Editing a nanobody against a bacterial DUF2283 protein

A tyrosine on a beta strand, its aromatic ring set among lysines and aspartates, was the most distinctive residue of this site. It belonged to our target, a bacterial DUF2283 domain-containing protein. All structures and outcomes here were model predictions, and experiments might show different effects on binding.

The target sequence was: MKMKYYKETDSLYIDLSERTSKESLEVAPGIVIDFDENNNIVGIDIDRATQILNLSQFEIFDFPSKKMILSTV

The starting nanobody was: QVQLQESGGGLVQAGGSLRLSCAASGGTSSVKTMAWFRQAPGKAREFAAGISWNDGYTDYEDSVKGRFTISRDNAKNTMYLQMNSLKPEDTAVYYCAADLLSWNRHSLLEEAYDYWGKGTQVTVSS

Modelled complex:
Amino acid sequence: MKMKYYKETDSLYIDLSERTSKESLEVAPGIVIDFDENNNIVGIDIDRATQILNLSQFEIFDFPSKKMILSTV
Amino acid sequence: QVQLQESGGGLVQAGGSLRLSCAASGGTSSVKTMAWFRQAPGKAREFAAGISWNDGYTDYEDSVKGRFTISRDNAKNTMYLQMNSLKPEDTAVYYCAADLLSWNRHSLLEEAYDYWGKGTQVTVSS
Repeated sequence: MKMKYYKETDSLYIDLSERTSKESLEVAPGIVIDFDENNNIVGIDIDRATQILNLSQFEIFDFPSKKMILSTV
Repeated sequence: QVQLQESGGGLVQAGGSLRLSCAASGGTSSVKTMAWFRQAPGKAREFAAGISWNDGYTDYEDSVKGRFTISRDNAKNTMYLQMNSLKPEDTAVYYCAADLLSWNRHSLLEEAYDYWGKGTQVTVSS
């Protein structure tokens, strides 16, 4: 699972499946679910992310994987 | 760190063809999306064509559809752009770009790409 913040659009994207997004559905204001061609969820896009979320900190508890990669590029 | 190197640019007459190559190295197993952007003189750098690395899905900017074909060779970690029926307005520096996220809504945007080549000049004369 990969997460990326897009500064110019103030969007937070969560890549859930590493598959191509073919269709999208806005399920709530500023929350878009991406689907592949078989209607599987592949991504979540949160618009206006700094207005809806607290991005000044990021906390993870009891995550099942011990491998985490943080990139500031 | 992913490194990208473009080649194949040059001078060509209108109606001619060129094939651009982008060789990727360093951490390439993590690359999921690649694209060509172009920057015409005095203009912003803009999306031209993109490809999903795993399944080969492609998308094109409207003005190049039917004339440009993006492709990949996974064994060589190389992306190609076949440019046919070239027009003077195709004159630009062409940049190769790579992203670690799968193809998504942001893949048409310059900000989606963290890795860039130095660019190769394409000049189309009338």

Numbering ran sequentially along each chain, without an antibody scheme. The binder's CDR3 lay across that tyrosine, Tyr13, and nearby strand residues of the target, while CDR1 and CDR2 met the target loop carrying Glu18 and Thr20. Each candidate was made from the baseline, the best design so far, and compared with it.

We began in CDR3 with leucine 101 to isoleucine, and predicted binding was stronger. Leucine had rested against the target's Lys2, Lys4 and Asp15; isoleucine kept these and also reached Tyr13. Its earlier branch point probably fitted the ring and the lysines' hydrocarbon stems better. This became the baseline.

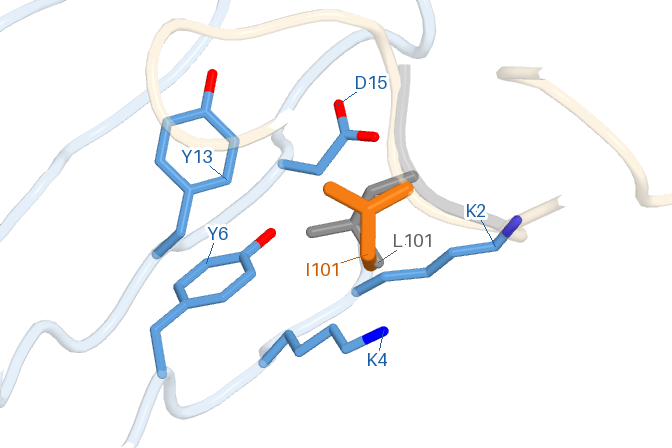
Leucine 101 to isoleucine near target Lys2, Lys4, Tyr13 and Asp15, with the old side chain gray, the new one orange and target residues blue. Each close-up shows one of several predicted models, with close polar atoms joined by dashes; some don't hold up in repeat predictions, and the text doesn't count them.

Changing leucine 109 to phenylalanine, further along CDR3, left predicted binding about the same. Leucine had only grazed the target's Thr9, and phenylalanine found no lasting partner, so the extra hydrophobic surface apparently went unused. The baseline stayed.

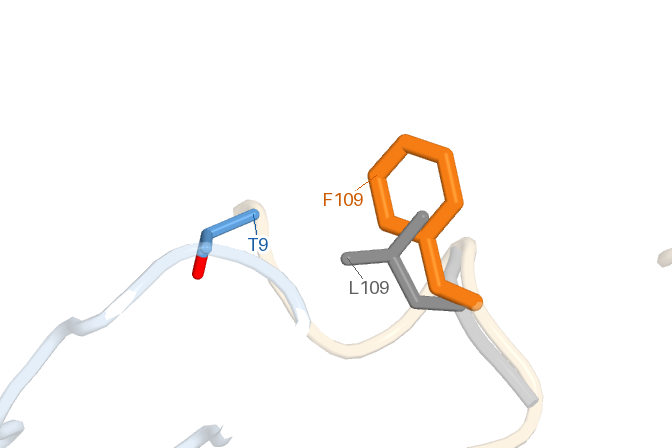
Leucine 109 to phenylalanine beside target Thr9.

With histidine 106 to tyrosine, also in CDR3, the modelled interface deteriorated sharply. Histidine had lain against the target's Tyr6 and hydrogen-bonded to its Asp45, whereas the candidate could not be placed reliably. Tyrosine's longer ring, lacking histidine's nitrogens, probably could not do both jobs in that space.

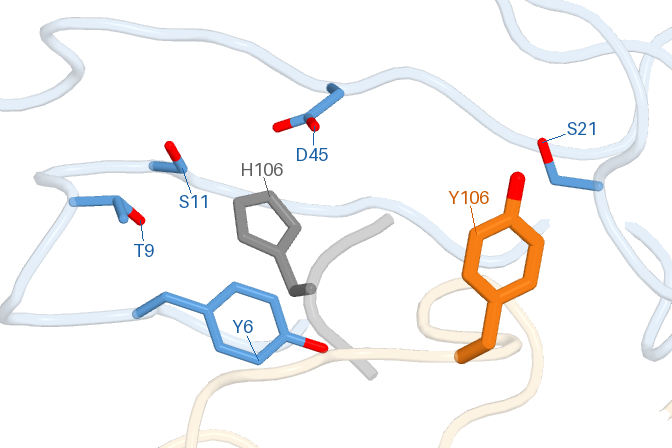
Histidine 106 to tyrosine, overlaid on the baseline's pose, with target Tyr6 and Asp45.

The next candidate paired serine 102 to threonine with aspartate 114 to alanine, both in CDR3. Predicted binding hardly moved, and neither edit was kept. Threonine retained a hydroxyl and preserved serine's hydrogen bonding to the target's Asp15. Alanine gave up a salt bridge to the target's Lys4, which was perhaps dispensable or offset by new hydrogen bonds elsewhere.

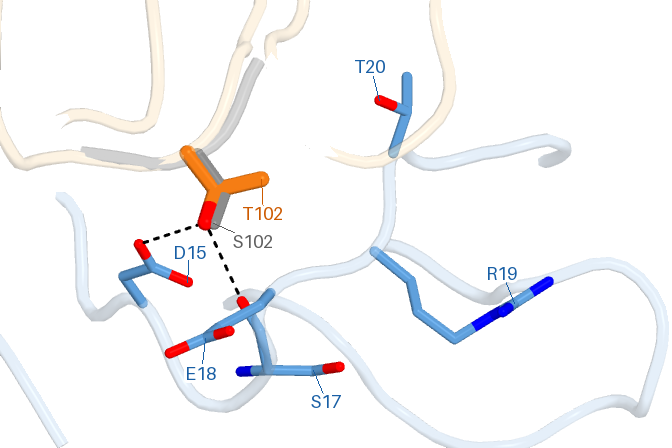
Serine 102 to threonine with target Asp15, Ser17, Glu18 and Arg19.

Isoleucine 101 to phenylalanine, together with arginine 105 to serine in CDR3, weakened predicted binding. Phenylalanine kept isoleucine's partners and added the target's Met3, but serine forfeited arginine's salt bridges to the target's Asp45 and Asp47. The side-chain hydrogen bond from binder Ser102 to target Asp15 also disappeared. Lost charge pairing or crowding by the ring could each have been responsible.

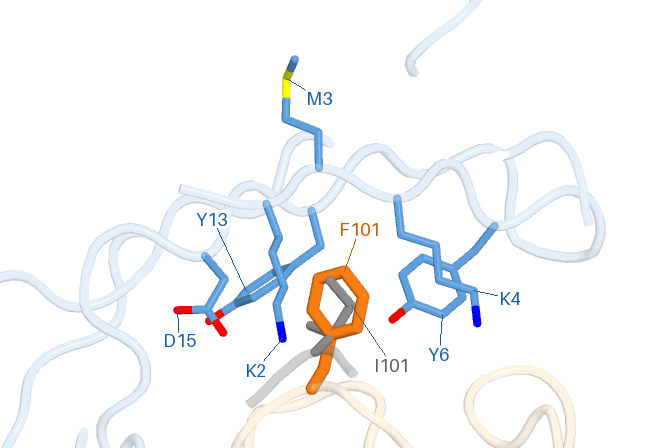
Isoleucine 101 to phenylalanine among target Lys2, Met3, Lys4, Tyr13 and Asp15.

For asparagine 104 to isoleucine, in CDR3, predicted binding was much weaker. Asparagine had sat against the target's Tyr13, and without it no dependable arrangement of the complex emerged. A branched, nonpolar side chain may have suited neither the local loop shape nor the polar surroundings.

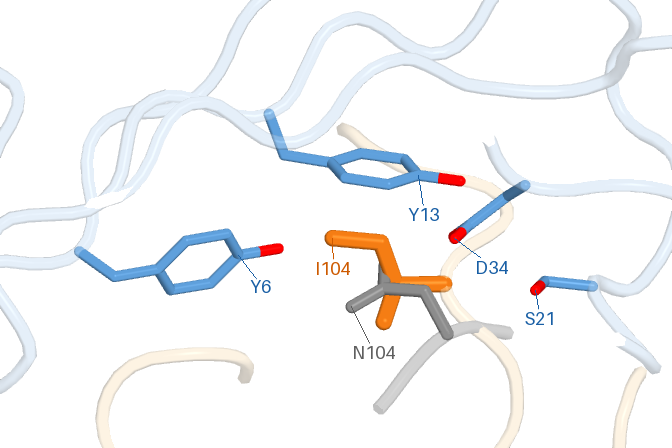
Asparagine 104 to isoleucine, overlaid on the baseline's pose, near target Tyr6 and Tyr13.

Lysine 32 to serine and threonine 33 to isoleucine in CDR1 came with leucine 109 to arginine. The modelled interface was essentially unchanged, so the baseline stood. Serine surrendered lysine's salt bridge to the target's Glu18, position 33 stayed off the target, and arginine merely brushed the target's Thr9. That salt bridge seemed inessential in this combination.

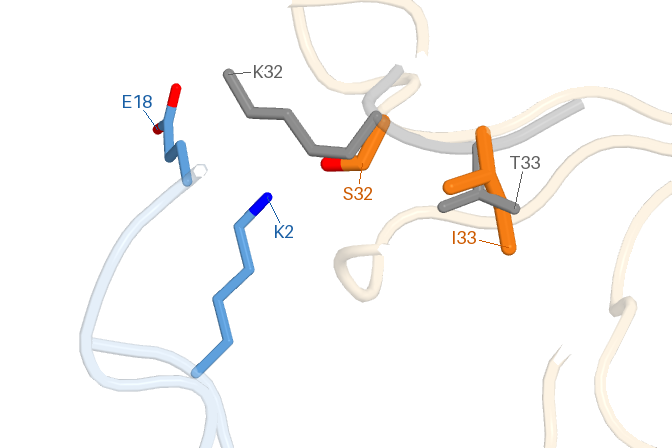
Lysine 32 to serine and threonine 33 to isoleucine, with target Lys2 and Glu18.

Another candidate combined aspartate 55 to phenylalanine in CDR2 with isoleucine 101 to threonine and tyrosine 113 to leucine in CDR3. The modelled interface deteriorated badly, leaving no trustworthy pose. Phenylalanine could not replace aspartate's hydrogen bond to the target's Thr20, and threonine offered less hydrophobic surface toward its Tyr13. Tyrosine had scarcely met the target. The effects could not be separated.

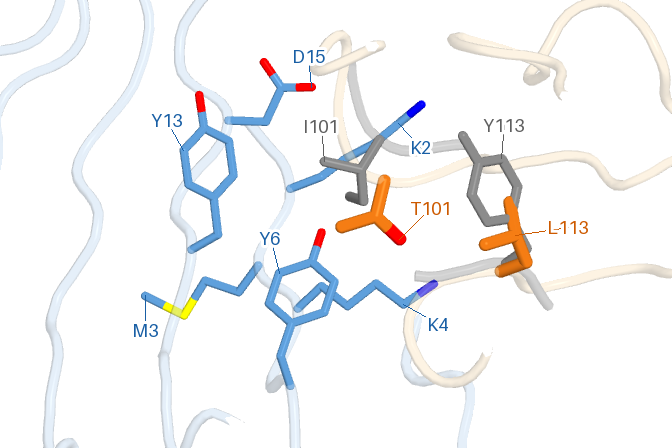
Isoleucine 101 to threonine and tyrosine 113 to leucine, overlaid on the baseline's pose, near target Lys4 and Tyr13.

In CDR2, serine 52 to asparagine with asparagine 54 to serine improved the modelled interface. The longer asparagine at 52 kept the hydrogen bond to the target's Thr20 and added one to its Glu18 backbone. Serine at 54 maintained that position's bond to the same backbone and nestled against Glu18. The exchange seemed to match these polar groups better to the target loop, and the pair entered the baseline.

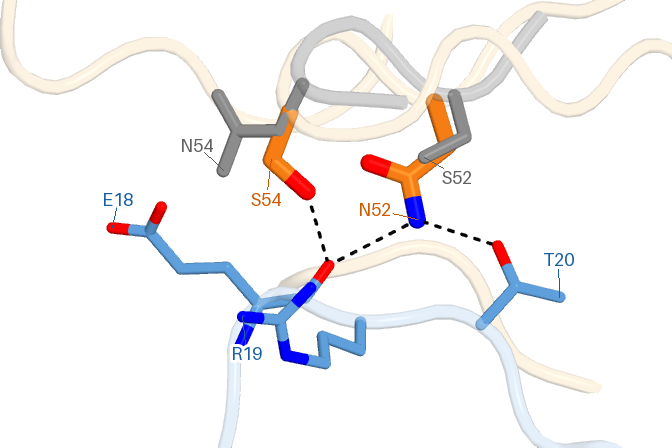
Serine 52 to asparagine and asparagine 54 to serine, with target Glu18, Arg19 and Thr20.

Tyrosine 57 to glutamine in CDR2, serine 102 to arginine and aspartate 114 to asparagine together made predicted binding far weaker. The complex could not be modelled with confidence. The edits removed a ring resting on the target's Thr20, a hydroxyl bonded to its Asp15 and a charge paired with its Lys4. Arginine's bulk was a plausible cause, though it was not tested alone.

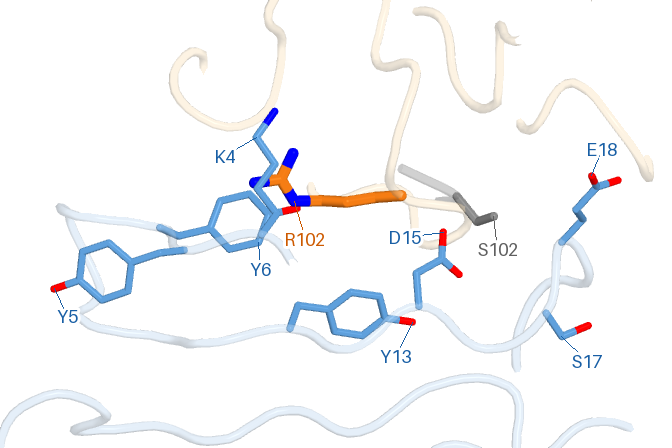
Serine 102 to arginine, overlaid on the baseline's pose, near target Asp15, Ser17 and Glu18.

We then tried serine 30 to arginine in CDR1, tyrosine 57 to arginine and aspartate 99 to serine in CDR3. Predicted binding was weaker. Position 30 remained marginal, and serine dropped aspartate's salt bridge to the target's Lys4. Arginine at 57 only skimmed the target's Thr20, while binder Asn52 lost its hydrogen bonds to that loop. The tyrosine ring may have been steadying CDR2.

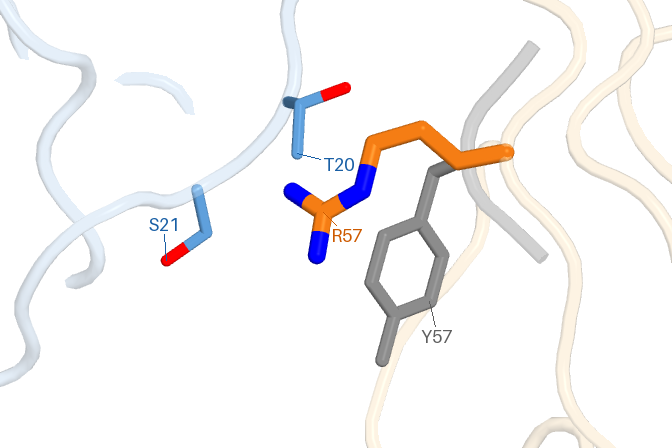
Tyrosine 57 to arginine beside target Thr20 and Ser21.

Aspartate 99 to glutamate, serine 102 to tyrosine and leucine 109 to valine brought a steep deterioration of the modelled interface. No reliable pose remained. Glutamate preserved the charge facing the target's Lys4, and position 109 was peripheral. Suspicion therefore fell on a large ring displacing the small serine at the target's Asp15.

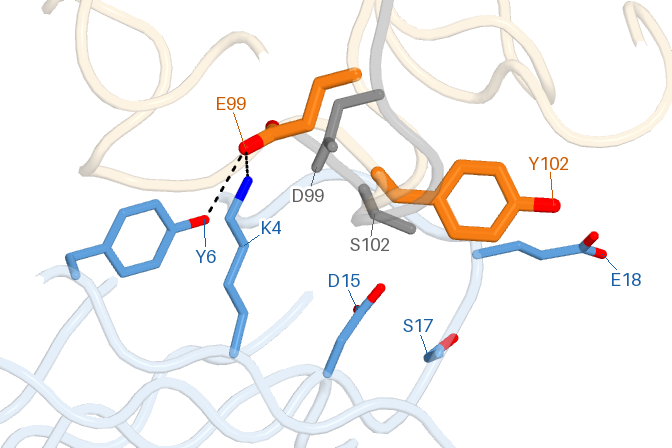
Serine 102 to tyrosine and aspartate 99 to glutamate, with target Lys4, Asp15 and Glu18.

With isoleucine 101 to proline, asparagine 104 to tyrosine and tyrosine 113 to phenylalanine, predicted binding was far weaker. The binder's placement became uncertain. Both isoleucine and asparagine had touched the target's Tyr13, and asparagine had by now gained a hydrogen bond to its Tyr6. Proline could have distorted the backbone, or the new tyrosine could have crowded those rings.

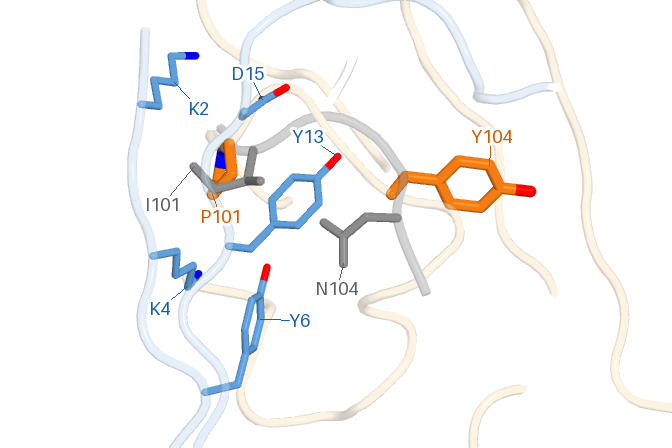
Isoleucine 101 to proline and asparagine 104 to tyrosine, overlaid on the baseline's pose, near target Tyr6 and Tyr13.

Isoleucine 101 to lysine, asparagine 104 to phenylalanine and arginine 105 to histidine caused the modelled interface to deteriorate severely. The model settled on no convincing complex. Lysine brought positive charge toward the target's Lys2 and Lys4, and phenylalanine lacked asparagine's amide. Histidine, shorter and mostly neutral, was a poor substitute for an arginine then bridging the target's Asp34 and Asp45. Any of these might have mattered.

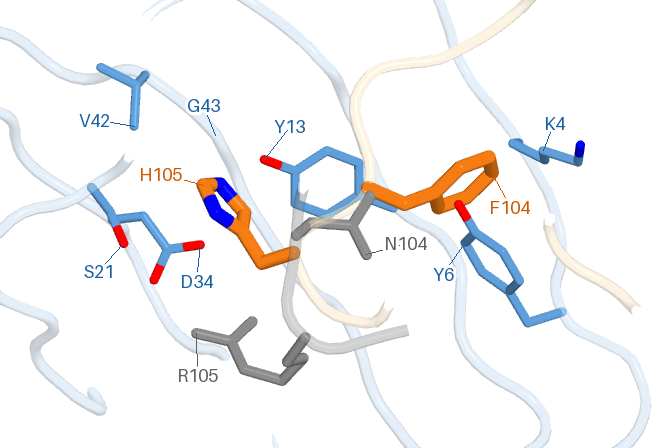
Arginine 105 to histidine and asparagine 104 to phenylalanine, overlaid on the baseline's pose, near target Tyr13 and Asp34.

Lysine 32 to tyrosine made predicted binding much weaker. Tyrosine lay against the target's Lys2 and Glu18, trading the salt bridge with Glu18 for a hydrogen bond, while binder Arg105 lost the target's Ser24 and Asp34. These contacts did not readily account for so large a drop, since an earlier candidate had shed the Glu18 salt bridge harmlessly.

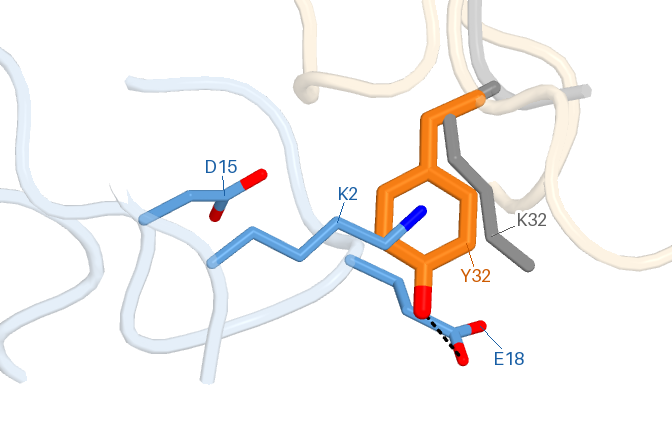
Lysine 32 to tyrosine with target Lys2, Asp15 and Glu18.

The next candidate joined lysine 32 to tyrosine with threonine 33 to isoleucine and aspartate 99 to glycine. Predicted binding was stronger, and all these edits entered the baseline. Tyrosine again lay on the target's Lys2 and Glu18. Neither isoleucine nor glycine held a target contact, and the salt bridge from position 99 to the target's Lys4 was gone. One or both companions evidently changed how the tyrosine was accommodated, perhaps by making room or letting CDR3 shift.

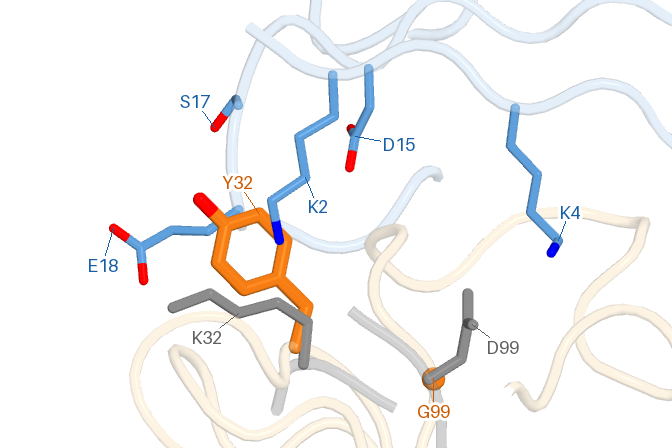
Lysine 32 to tyrosine and aspartate 99 to glycine, with target Lys2, Lys4 and Glu18.

After aspartate 55 to asparagine, the modelled interface deteriorated greatly. Aspartate had hydrogen-bonded to both the side chain and backbone of the target's Thr20, whereas asparagine kept only the side-chain bond. Binder Trp103 also slipped off Thr20. A carboxylate, accepting hydrogen bonds through both oxygens, probably held this loop better than an amide.

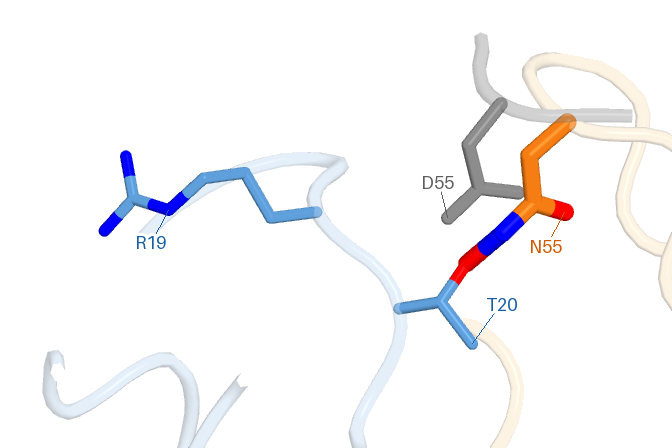
Aspartate 55 to asparagine beside target Arg19 and Thr20.

Asparagine 104 to tyrosine with leucine 109 to phenylalanine left predicted binding far weaker. Tyrosine still touched the target's Tyr13, but binder His106 lost its hold on the target's Tyr6 and Asp45. Phenylalanine made no lasting contact and had been neutral alone on an earlier baseline, so the bulkier residue at 104 was the likelier cause.

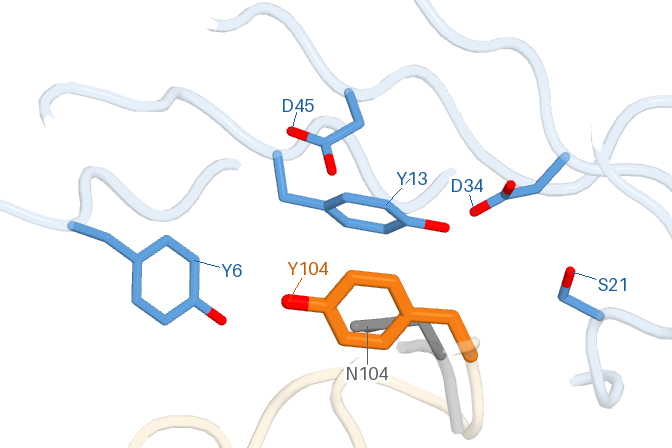
Asparagine 104 to tyrosine among target Tyr6, Tyr13, Asp34 and Asp45.

The best design overall carried lysine 32 to tyrosine, threonine 33 to isoleucine, serine 52 to asparagine, asparagine 54 to serine, aspartate 99 to glycine and leucine 101 to isoleucine. Its predicted binding was far stronger than the starting design's, although its modelled interface was only moderately certain.

Its sequence was: QVQLQESGGGLVQAGGSLRLSCAASGGTSSVYIMAWFRQAPGKAREFAAGINWSDGYTDYEDSVKGRFTISRDNAKNTMYLQMNSLKPEDTAVYYCAAGLISWNRHSLLEEAYDYWGKGTQVTVSS

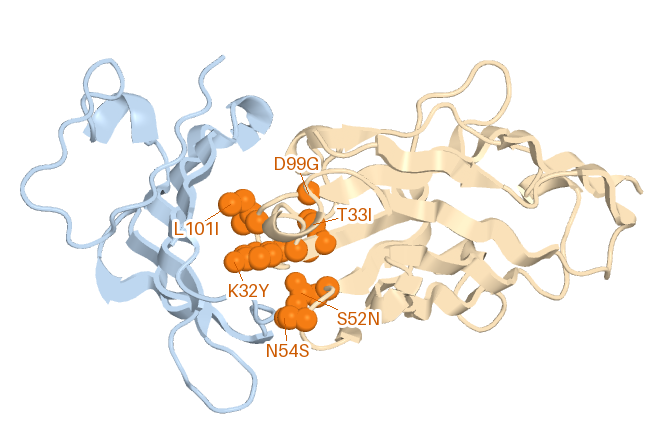
The final complex, with the target pale blue, the binder pale orange and side chains differing from the start as orange spheres.

Along the target's strands, the predictions favored a compact hydrophobic isoleucine at binder position 101, against Tyr13 and the lysine stems, and a small hydroxyl at 102 for Asp15. They favored keeping the binder's Asn104 against Tyr13, His106 between Tyr6 and Asp45, and Arg105 facing the target's aspartates.

At the target's Glu18 and Thr20, they favored the binder's short polar Asn52, Ser54 and Asp55, with Tyr57 and Trp103 resting on Thr20. Tyrosine at binder position 32 helped only in the design that also had Ile33 and Gly99, and changes at 109 offered no evident gain. What the predictions argued against was losing the carboxylate at 55, or putting bulky side chains at 102, 104 or 106, where this target seemed to want a close polar fit.